# Editing a minibinder against a Flammeovirga DUF4177 protein

The starting design was a helical minibinder of 75 residues, set against a DUF4177 domain-containing protein from Flammeovirga. The target sequence may represent just one domain of that protein.

Target sequence: MYKTVHLKTKKESRRTTSDRLRSVKVSGEETSASVDECIQAHAAEGFKLVSITPLVSASSSNVGTGGWGFSYTEGLVIVFEK

Starting binder: SEYNLNSPGAALVDQIDDPDVREFVRAARRKKNPERRRARLLVMLALLEGSPADGAEQRRMRREYIAIIRELLRQ

Structure prediction before any mutation:
């Protein structure tokens, strides 16, 4: 039995310096903490982690311009198996 | 100097130049639960794979960090 969970990434709110516009930074620590809570809750129901994949939902395809990917990784797709 | 070859994971983590990535991976390695260690490494791997790399140098660094994390996952 498989279960799929979509988790939003946590964003860093501390962009105070030079490039405050599109420089959205994903917080690896806060995102990992959210994933950890999710894994623990599902482990309590007998699920085991199978995979974690980035969810990419950009409408622009200009790779390499620096602007394409910053709002790009909105979440993680987490797959569990029981 | 290469030191204890019985700690190949520690040597791999030392190759990570970015201090945020390096510390994230070191914190993962300190977790007692092997499934939790694996999950944290998988999160970093997913974030690296989903991140754009603007320029050849950043693409090379991303490739290197992905390779290191995949190797850590094999160990």
């Amino acid at each position: 039995m498989y279960k799929t969970v979509h988790l939003k990434t946590k964003k860093e709110s501390r962009r105070t310096t030079s490039d405050r516009l599109r420089s959205v930074k994903v917080s690896g620590e806060e995102t990992s903490a959210s994933v950890d809570e999710c894994i623990q809750a599902h482990a309590a129901e007998g699920f085991k982690l199978v995979s974690i994949t980035p969810l990419v939902s950009a409408s622009s395809s200009n790779v390499g311009t620096g602007g394409w990917g910053f709002s790009y990784t909105e979440g993680l797709v987490i797959v569990f198996e029981k | 100097s290469e030191y204890n070859l019985n700690s190949p994971g520690a040597a791999l983590v030392d190759q990570i130049d970015d201090p945020d990535v390096r510390e994230f991976v070191r914190a993962a390695r300190r977790k007692k639960n092997p499934e939790r260690r694996r999950a944290r490494l998988l999160v970093m791997l997913a974030l690296l794979e989903g991140s754009p790399a603007d320029g050849a140098e950043q693409r090379r660094m991303r490739r290197e960090y992905i390779a290191i994390i995949r190797e850590l996952l094999r160990q």

All structures and effects on binding here were computed predictions, presumably reasonable guesses but never measured.

The binder's third helix formed most of the interface. Its Arg36 hydrogen-bonded to target Gln40, and its Arg40 made a salt bridge with target Glu29. Further along, Leu42, Val43, Ala46 and Leu47 met a largely nonpolar target surface including Val26, Val35, Ile52 and Pro54. Phe24, in the binder's second helix, rested against target Gly28, Glu29 and Ser32, while the loop after the third helix lay along a glycine-rich stretch of the target.

## Trial 1: R36H + A39G + E64S

For the R36H + A39G + E64S variant, predicted affinity rose greatly relative to the starting design. Binder His36 lay against target Asp36 and Ile39, where arginine had reached Gln40. Gly39, like the alanine before it, only grazed the target, and position 64 had no lasting contact.

Binder Lys31 gained a salt bridge to target Asp36, and binder Glu35 and Arg38 gained hydrogen bonds to the backbone of target Leu49. Smaller side chains may have let the helix settle closer, though no single edit could be credited. This variant became the baseline.

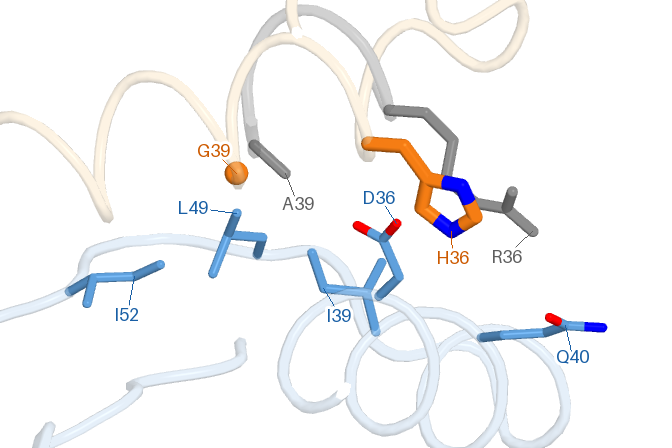
R36H and A39G, with old side chains in gray, new ones in orange, and target Asp36, Ile39, Gln40, Leu49 and Ile52 in blue. Here and below, any dashes link polar atoms that lie close in one sampled model; the text follows the consensus of the predictions, so the two can differ.

## Trial 2: F24E + G50D

F24E + G50D rendered the binder far less potent in the prediction, and no reliable binding arrangement emerged. Binder Phe24 had covered target Gly28 and Ser32, while Gly50 had skimmed target Val56, Tyr72 and Thr73. Burying a carboxylate at either site could have been costly. Neither edit was kept.

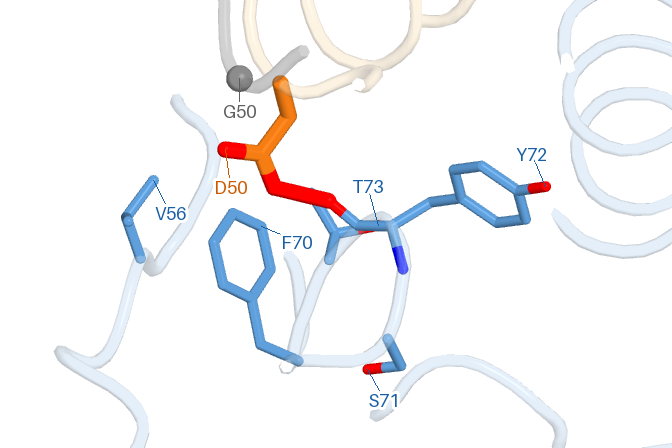
G50D beside target Val56, Ser71, Tyr72 and Thr73.

## Trial 3: L47G + Q58I

After L47G + Q58I, computed affinity was much lower, and the binder could not be placed with confidence. Its Leu47 had touched target Val26 and Thr73, and its Gln58 had touched target Trp68. Glycine removes nonpolar surface and tends to loosen helices, a plausible cause, although this pair could not separate the two edits. The baseline stood.

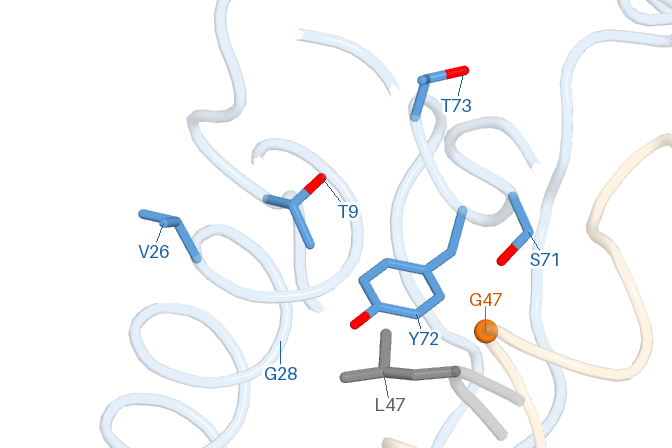
L47G near target Val26, Tyr72 and Thr73.

## Trial 4: E35I + L47R + S51N

With E35I + L47R + S51N, modelled binding came out far weaker than for the baseline. There was no dependable structure to inspect. Isoleucine could not reproduce a side-chain hydrogen bond from binder Glu35 to the target's Leu49 backbone, and arginine put a charge where Leu47 had met target Val26. Either might have hurt, whereas Ser51 had only brushed target Phe70. All three edits were dropped.

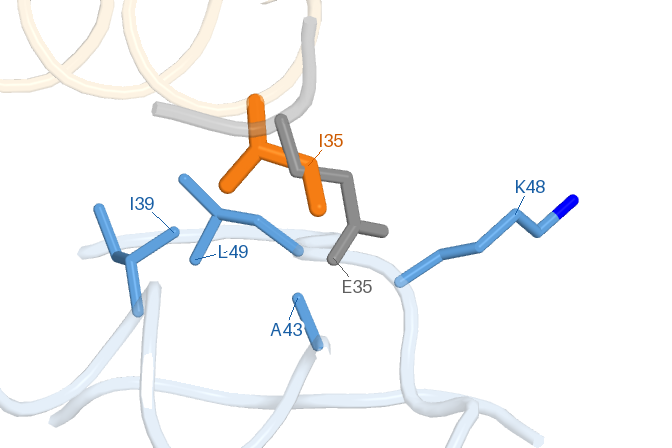
E35I with target Ile39, Ala43, Lys48 and Leu49.

## Trial 5: R38W

For the R38W variant, predicted affinity fell relative to the baseline. Binder Arg38 had hydrogen-bonded to the backbone of target Leu49 and Val50. Tryptophan merely leaned on those residues, and binder Lys31 lost its salt bridge. This target strand apparently favored a hydrogen-bonding partner over aromatic bulk, and arginine stayed.

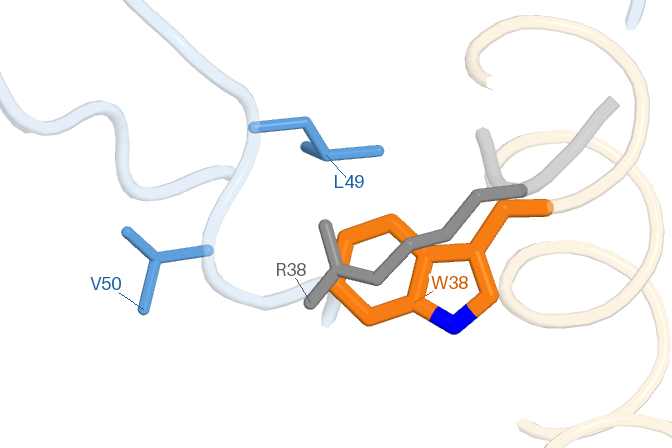
R38W next to target Leu49 and Val50.

## Trial 6: H36Y + Q58V

H36Y + Q58V made the binder less potent at binding, as modelled. Binder Tyr36 contacted target Ile39 and Gln40, giving up histidine's contact with Asp36. Val58 lost touch with target Trp68, and binder Leu47 left target Val26. Any of these losses could have contributed, and the pair was discarded.

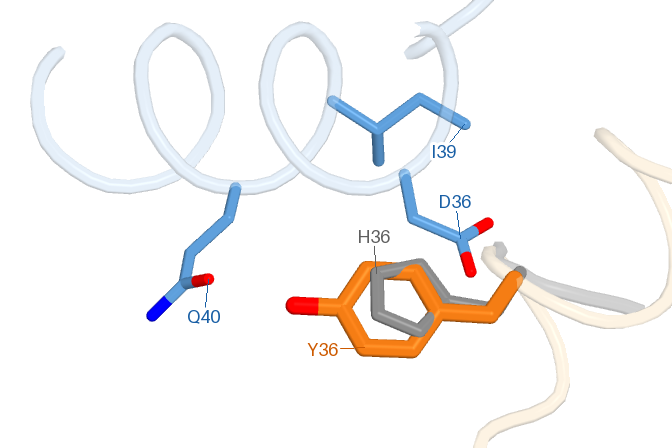
H36Y facing target Asp36, Ile39 and Gln40.

## Trial 7: L47G

After L47G alone, expected affinity was much lower. Leucine's packing against target Val26 and Thr73 gave way to faint contact with Gly69, Phe70 and Tyr72. The binder shifted, picking up contacts with target Trp68 and Phe70 but losing its salt bridge to Glu29. Leu47 thus appeared to anchor the helix, and its removal could by itself account for trial 3. It was retained.

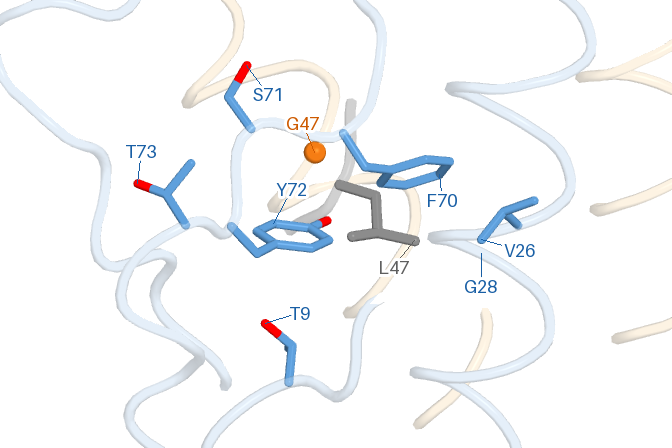
L47G among target Val26, Phe70, Tyr72 and Thr73.

## Trial 8: R38Y + R40K

With R38Y + R40K, predicted binding came out far weaker, with no trustworthy placement of the binder. Its Arg38 had bonded to the target's strand backbone, and its Arg40 had paired with target Glu29 and Asp36. Lysine preserved the charge, while tyrosine may have repeated tryptophan's problem at position 38, but their shares were unresolved. The baseline was unchanged.

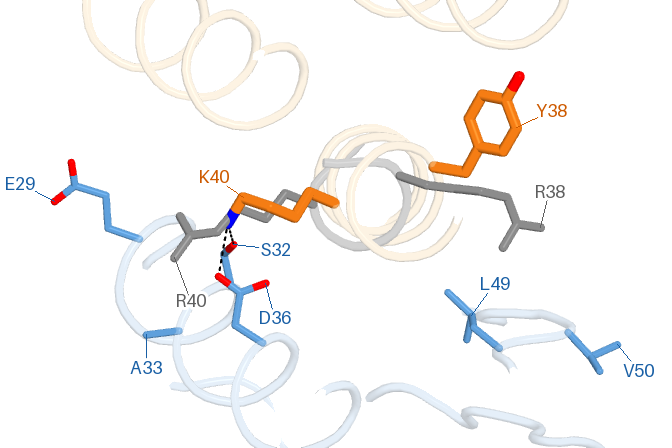
R40K and R38Y with target Glu29, Ser32, Asp36, Leu49 and Val50.

## Trial 9: H36L + E49Q

For the H36L + E49Q variant, computed affinity rose. Binder Leu36 spanned target Asp36, Ile39 and now Gln40, while Gln49, like glutamate, scarcely reached target Pro54. The binder moved, gaining contacts with target Leu21, Val24 and Leu49 and losing others with Val26, Glu29 and Ser32. Leucine's fit against the target helix was a plausible explanation, though it was not isolated. Both edits entered the baseline.

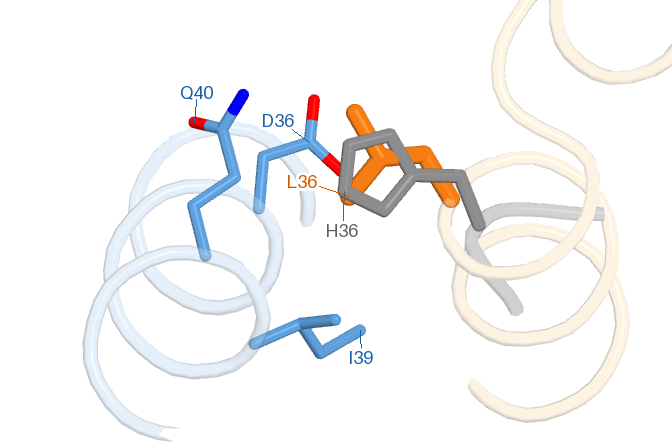
H36L alongside target Asp36, Ile39 and Gln40.

## Trial 10: D54F

D54F left the binder's predicted potency about the same. Binder Asp54 had no persistent partner in the baseline, and phenylalanine only brushed target Val63 and Tyr72. Elsewhere, contacts with target Leu21 and Val24 were exchanged for contacts with Trp68. This loop position seemed peripheral, and the edit was not adopted.

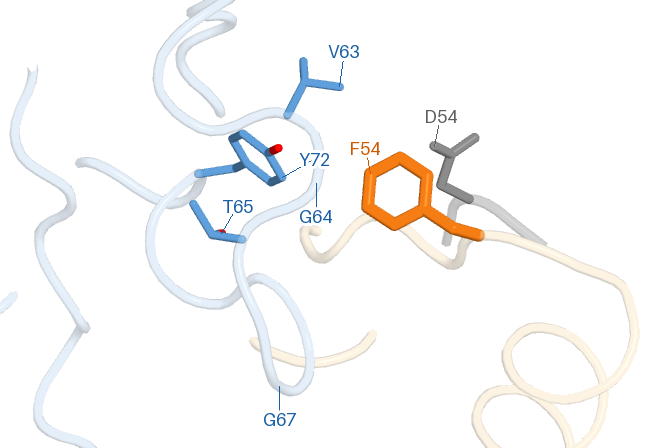
D54F near target Val63, Thr65 and Tyr72.

## Trial 11: V21N + R40M + A46I

After V21N + R40M + A46I, modelled affinity was far lower, and the complex's structure was uncertain. Binder Val21 had hardly touched the target, but Arg40 had paired with target Asp36 and Ala46 had sat against target Pro54. Methionine removed a charge, and branched isoleucine may have crowded a close fit. The cause could not be singled out, and none of the edits was kept.

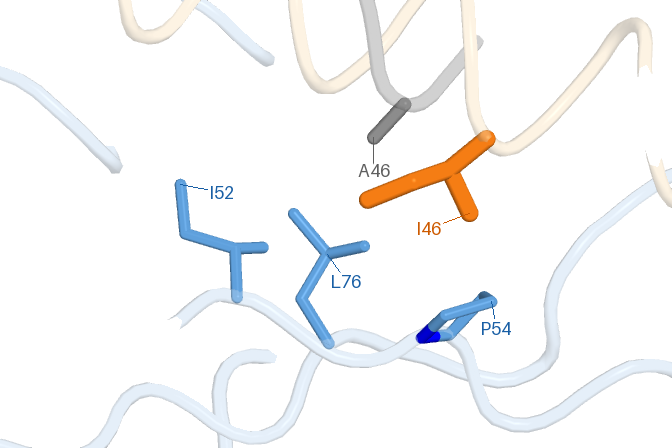
A46I beside target Ile52, Pro54 and Leu76.

## Trial 12: R40S + P52Y

With R40S + P52Y, predicted binding came out about equal to the baseline. Binder Ser40 lacked the salt bridge to target Asp36 but hydrogen-bonded to target Ser32, as binder Lys31 now did too. Tyr52 traded proline's packing against target Phe70 for glancing contact with Leu21 and Ser71. The Arg40 salt bridge therefore looked dispensable in this setting. The baseline stayed.

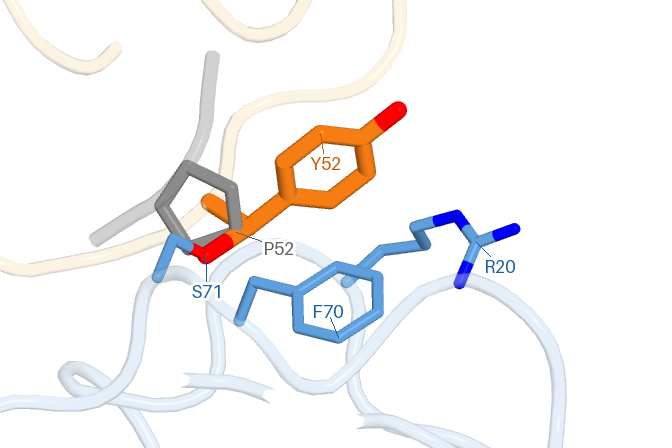
P52Y with target Arg20, Phe70 and Ser71.

## Trial 13: E35Y + L36M

For the E35Y + L36M variant, expected affinity fell steeply, and no convincing complex emerged. Binder Glu35 and Leu36 had both touched target Ile39, with Glu35 also bonding to the target's Leu49 backbone. A bulky ring may have disturbed that bond, or flexible methionine may have fitted less well. Both were set aside.

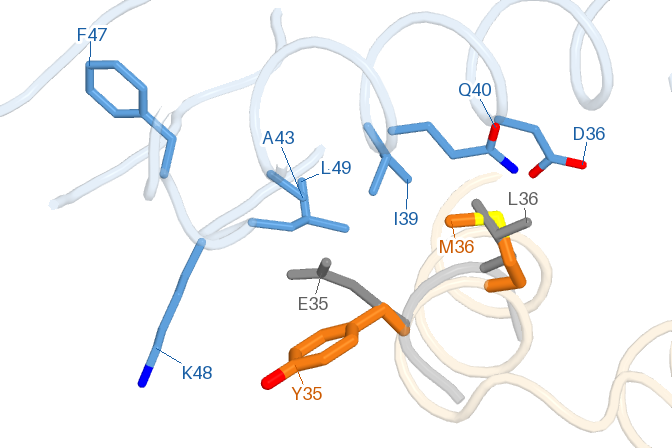
L36M and E35Y near target Asp36, Ile39, Gln40 and Leu49.

## Trial 14: P52T

P52T rendered the binder more potent in the prediction. Binder Thr52 kept the contact with target Phe70 and added hydrogen bonds to target Ser71, involving both backbone and side chain. Proline has neither a backbone NH nor a hydroxyl, so threonine probably helped by offering these groups to the target strand. Binder Leu47 also regained target Val26, and the Ala46 backbone bonded to target Thr73. The edit joined the baseline.

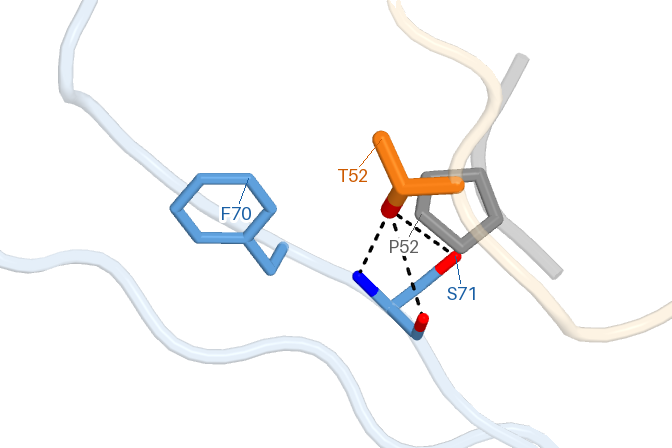
P52T next to target Phe70 and Ser71.

## Trial 15: A46L

After A46L, computed affinity was much lower. Binder Leu46 reached target Ile52 and Leu76 as well as Pro54, but its backbone bond to target Thr73 disappeared. The binder shifted, and its Glu35 lost packing against target Ile39 and Leu49. The larger side chain probably levered the helix out of place despite touching more of the target. Alanine stayed.

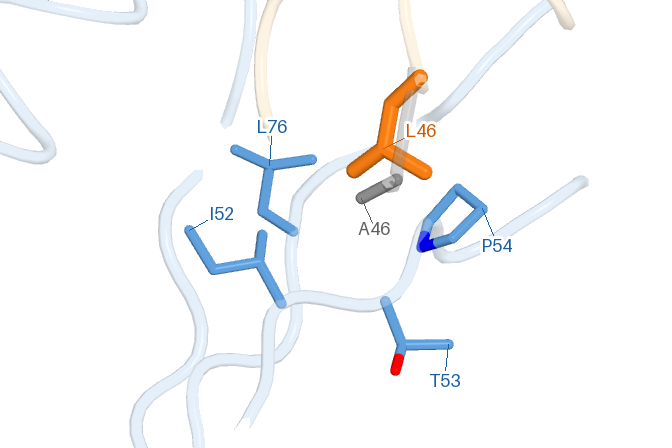
A46L among target Ile52, Thr53, Pro54 and Leu76.

## Trial 16: E35Y + G39F

With E35Y + G39F, modelled binding came out far weaker, without a reliable docked structure. Binder Gly39 had faced target Ile39, Leu49 and Ile52, possibly with too little room for a ring. However, E35Y was shared with trial 13, so the loss could not be pinned on phenylalanine. Neither edit was carried forward.

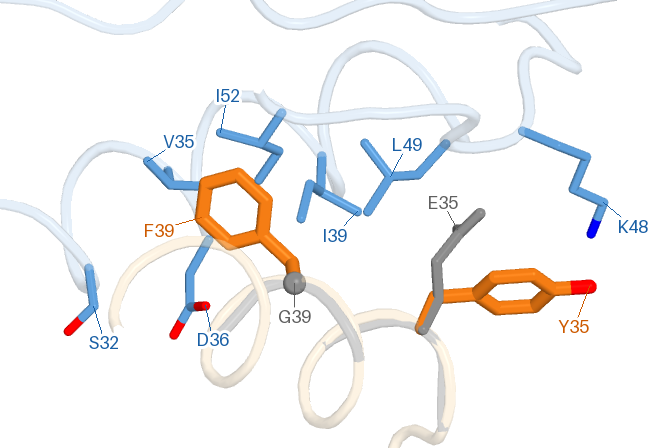
G39F and E35Y, with the variant laid onto the baseline's pose, near target Val35, Ile39, Leu49 and Ile52.

## Trial 17: F24Y + T52P

For the F24Y + T52P variant, predicted affinity fell. Binder Tyr24 still touched target Gly28 and now hydrogen-bonded to Ser32. Pro52 lay against target Phe70 and Tyr72, but the binder shifted, and its positions 50 and 52 lost their bonds to target Ser71. Undoing trial 14 was the likely cause, leaving tyrosine's own effect unknown. The baseline held.

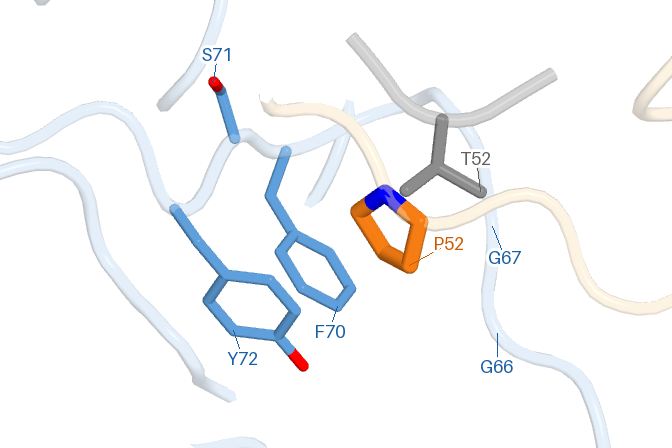
T52P beside target Phe70, Ser71 and Tyr72.

## Trial 18: A46G + L47R + S51H

A46G + L47R + S51H made the binder far less potent, as computed. Binder Gly46 only grazed target Pro54, and Arg47 kept target Val26 but lost Thr73. His51 found target Trp68 and Gly69, yet in the shifted complex binder Phe24 lost its packing and Gly50 its bond to target Ser71. The new loop contacts apparently could not offset these losses, and the edits were dropped.

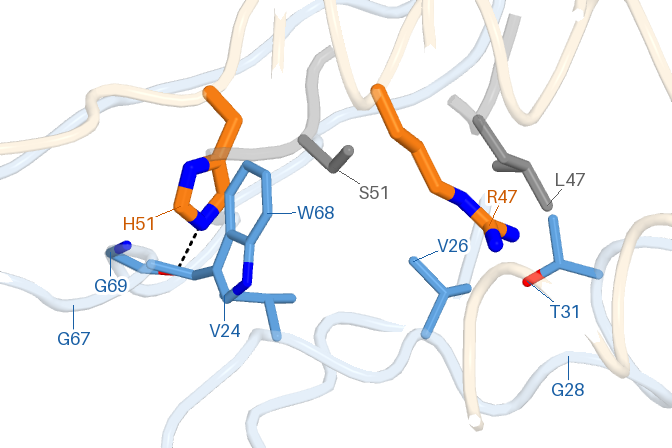
L47R and S51H with target Val26, Trp68 and Gly69.

## Trial 19: R40Y + T52I

After R40Y + T52I, expected affinity was far lower, and the binder's placement was unreliable. Isoleucine lacked the hydroxyl that binder Thr52 had offered target Ser71, while tyrosine may have fitted poorly where Arg40 had met target Ser32 and Asp36. The effects could not be separated, and the baseline remained.

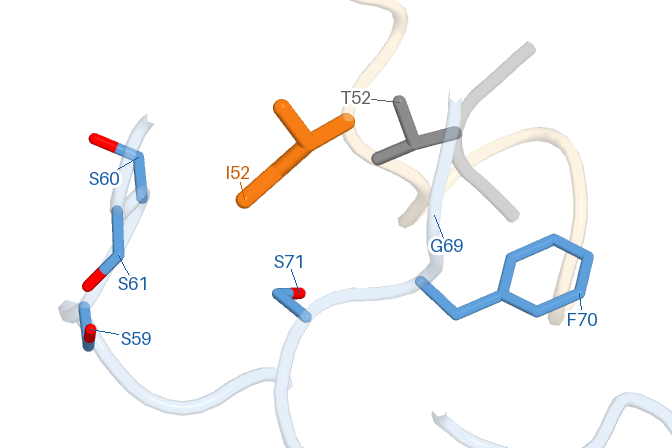
T52I near target Gly69, Phe70 and Ser71.

## The best design and what the target favored

The best design came from trial 14. It differed from the start by R36L + A39G + E49Q + P52T + E64S and was predicted to bind far more strongly, through a confidently modelled interface.

Final binder: SEYNLNSPGAALVDQIDDPDVREFVRAARRKKNPELRRGRLLVMLALLQGSTADGAEQRRMRRSYIAIIRELLRQ

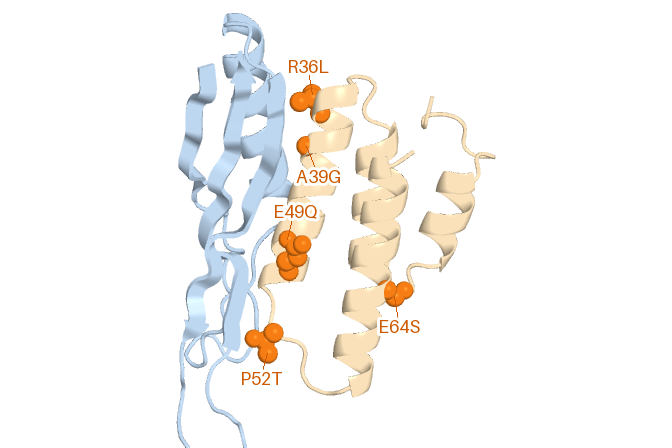
The whole final complex, with the target in pale blue, the binder in pale orange, and side chains that differ from the start as orange spheres.

The predictions favored a closely fitted, mostly nonpolar face on the binder's third helix. Single edits supported leucine at 47, against target Val26 and Thr73, and a small alanine at 46, against target Pro54. Leucine at 36 and glycine at 39 belonged to improved variants, though neither was tested alone. Binder Phe24, Leu42 and Val43 supplied further packing, with their individual preferences unestablished.

Around that face, the predictions favored hydrogen bonds to the target's strands: binder Arg38 to the Leu49 and Val50 backbone, binder Thr52 and the Gly50 backbone to Ser71 and, less certainly, binder Glu35 to Leu49. Binder Lys31 and Arg40 paired with target Asp36, although serine at 40 was tolerated in one combination.

On this computed evidence, the clearest things to avoid in the binder were bulk at 46, glycine at 47, an aromatic ring at 38 and proline at 52. Arginine at 47 and replacements for Glu35 were also suspect, but were seen only alongside other edits.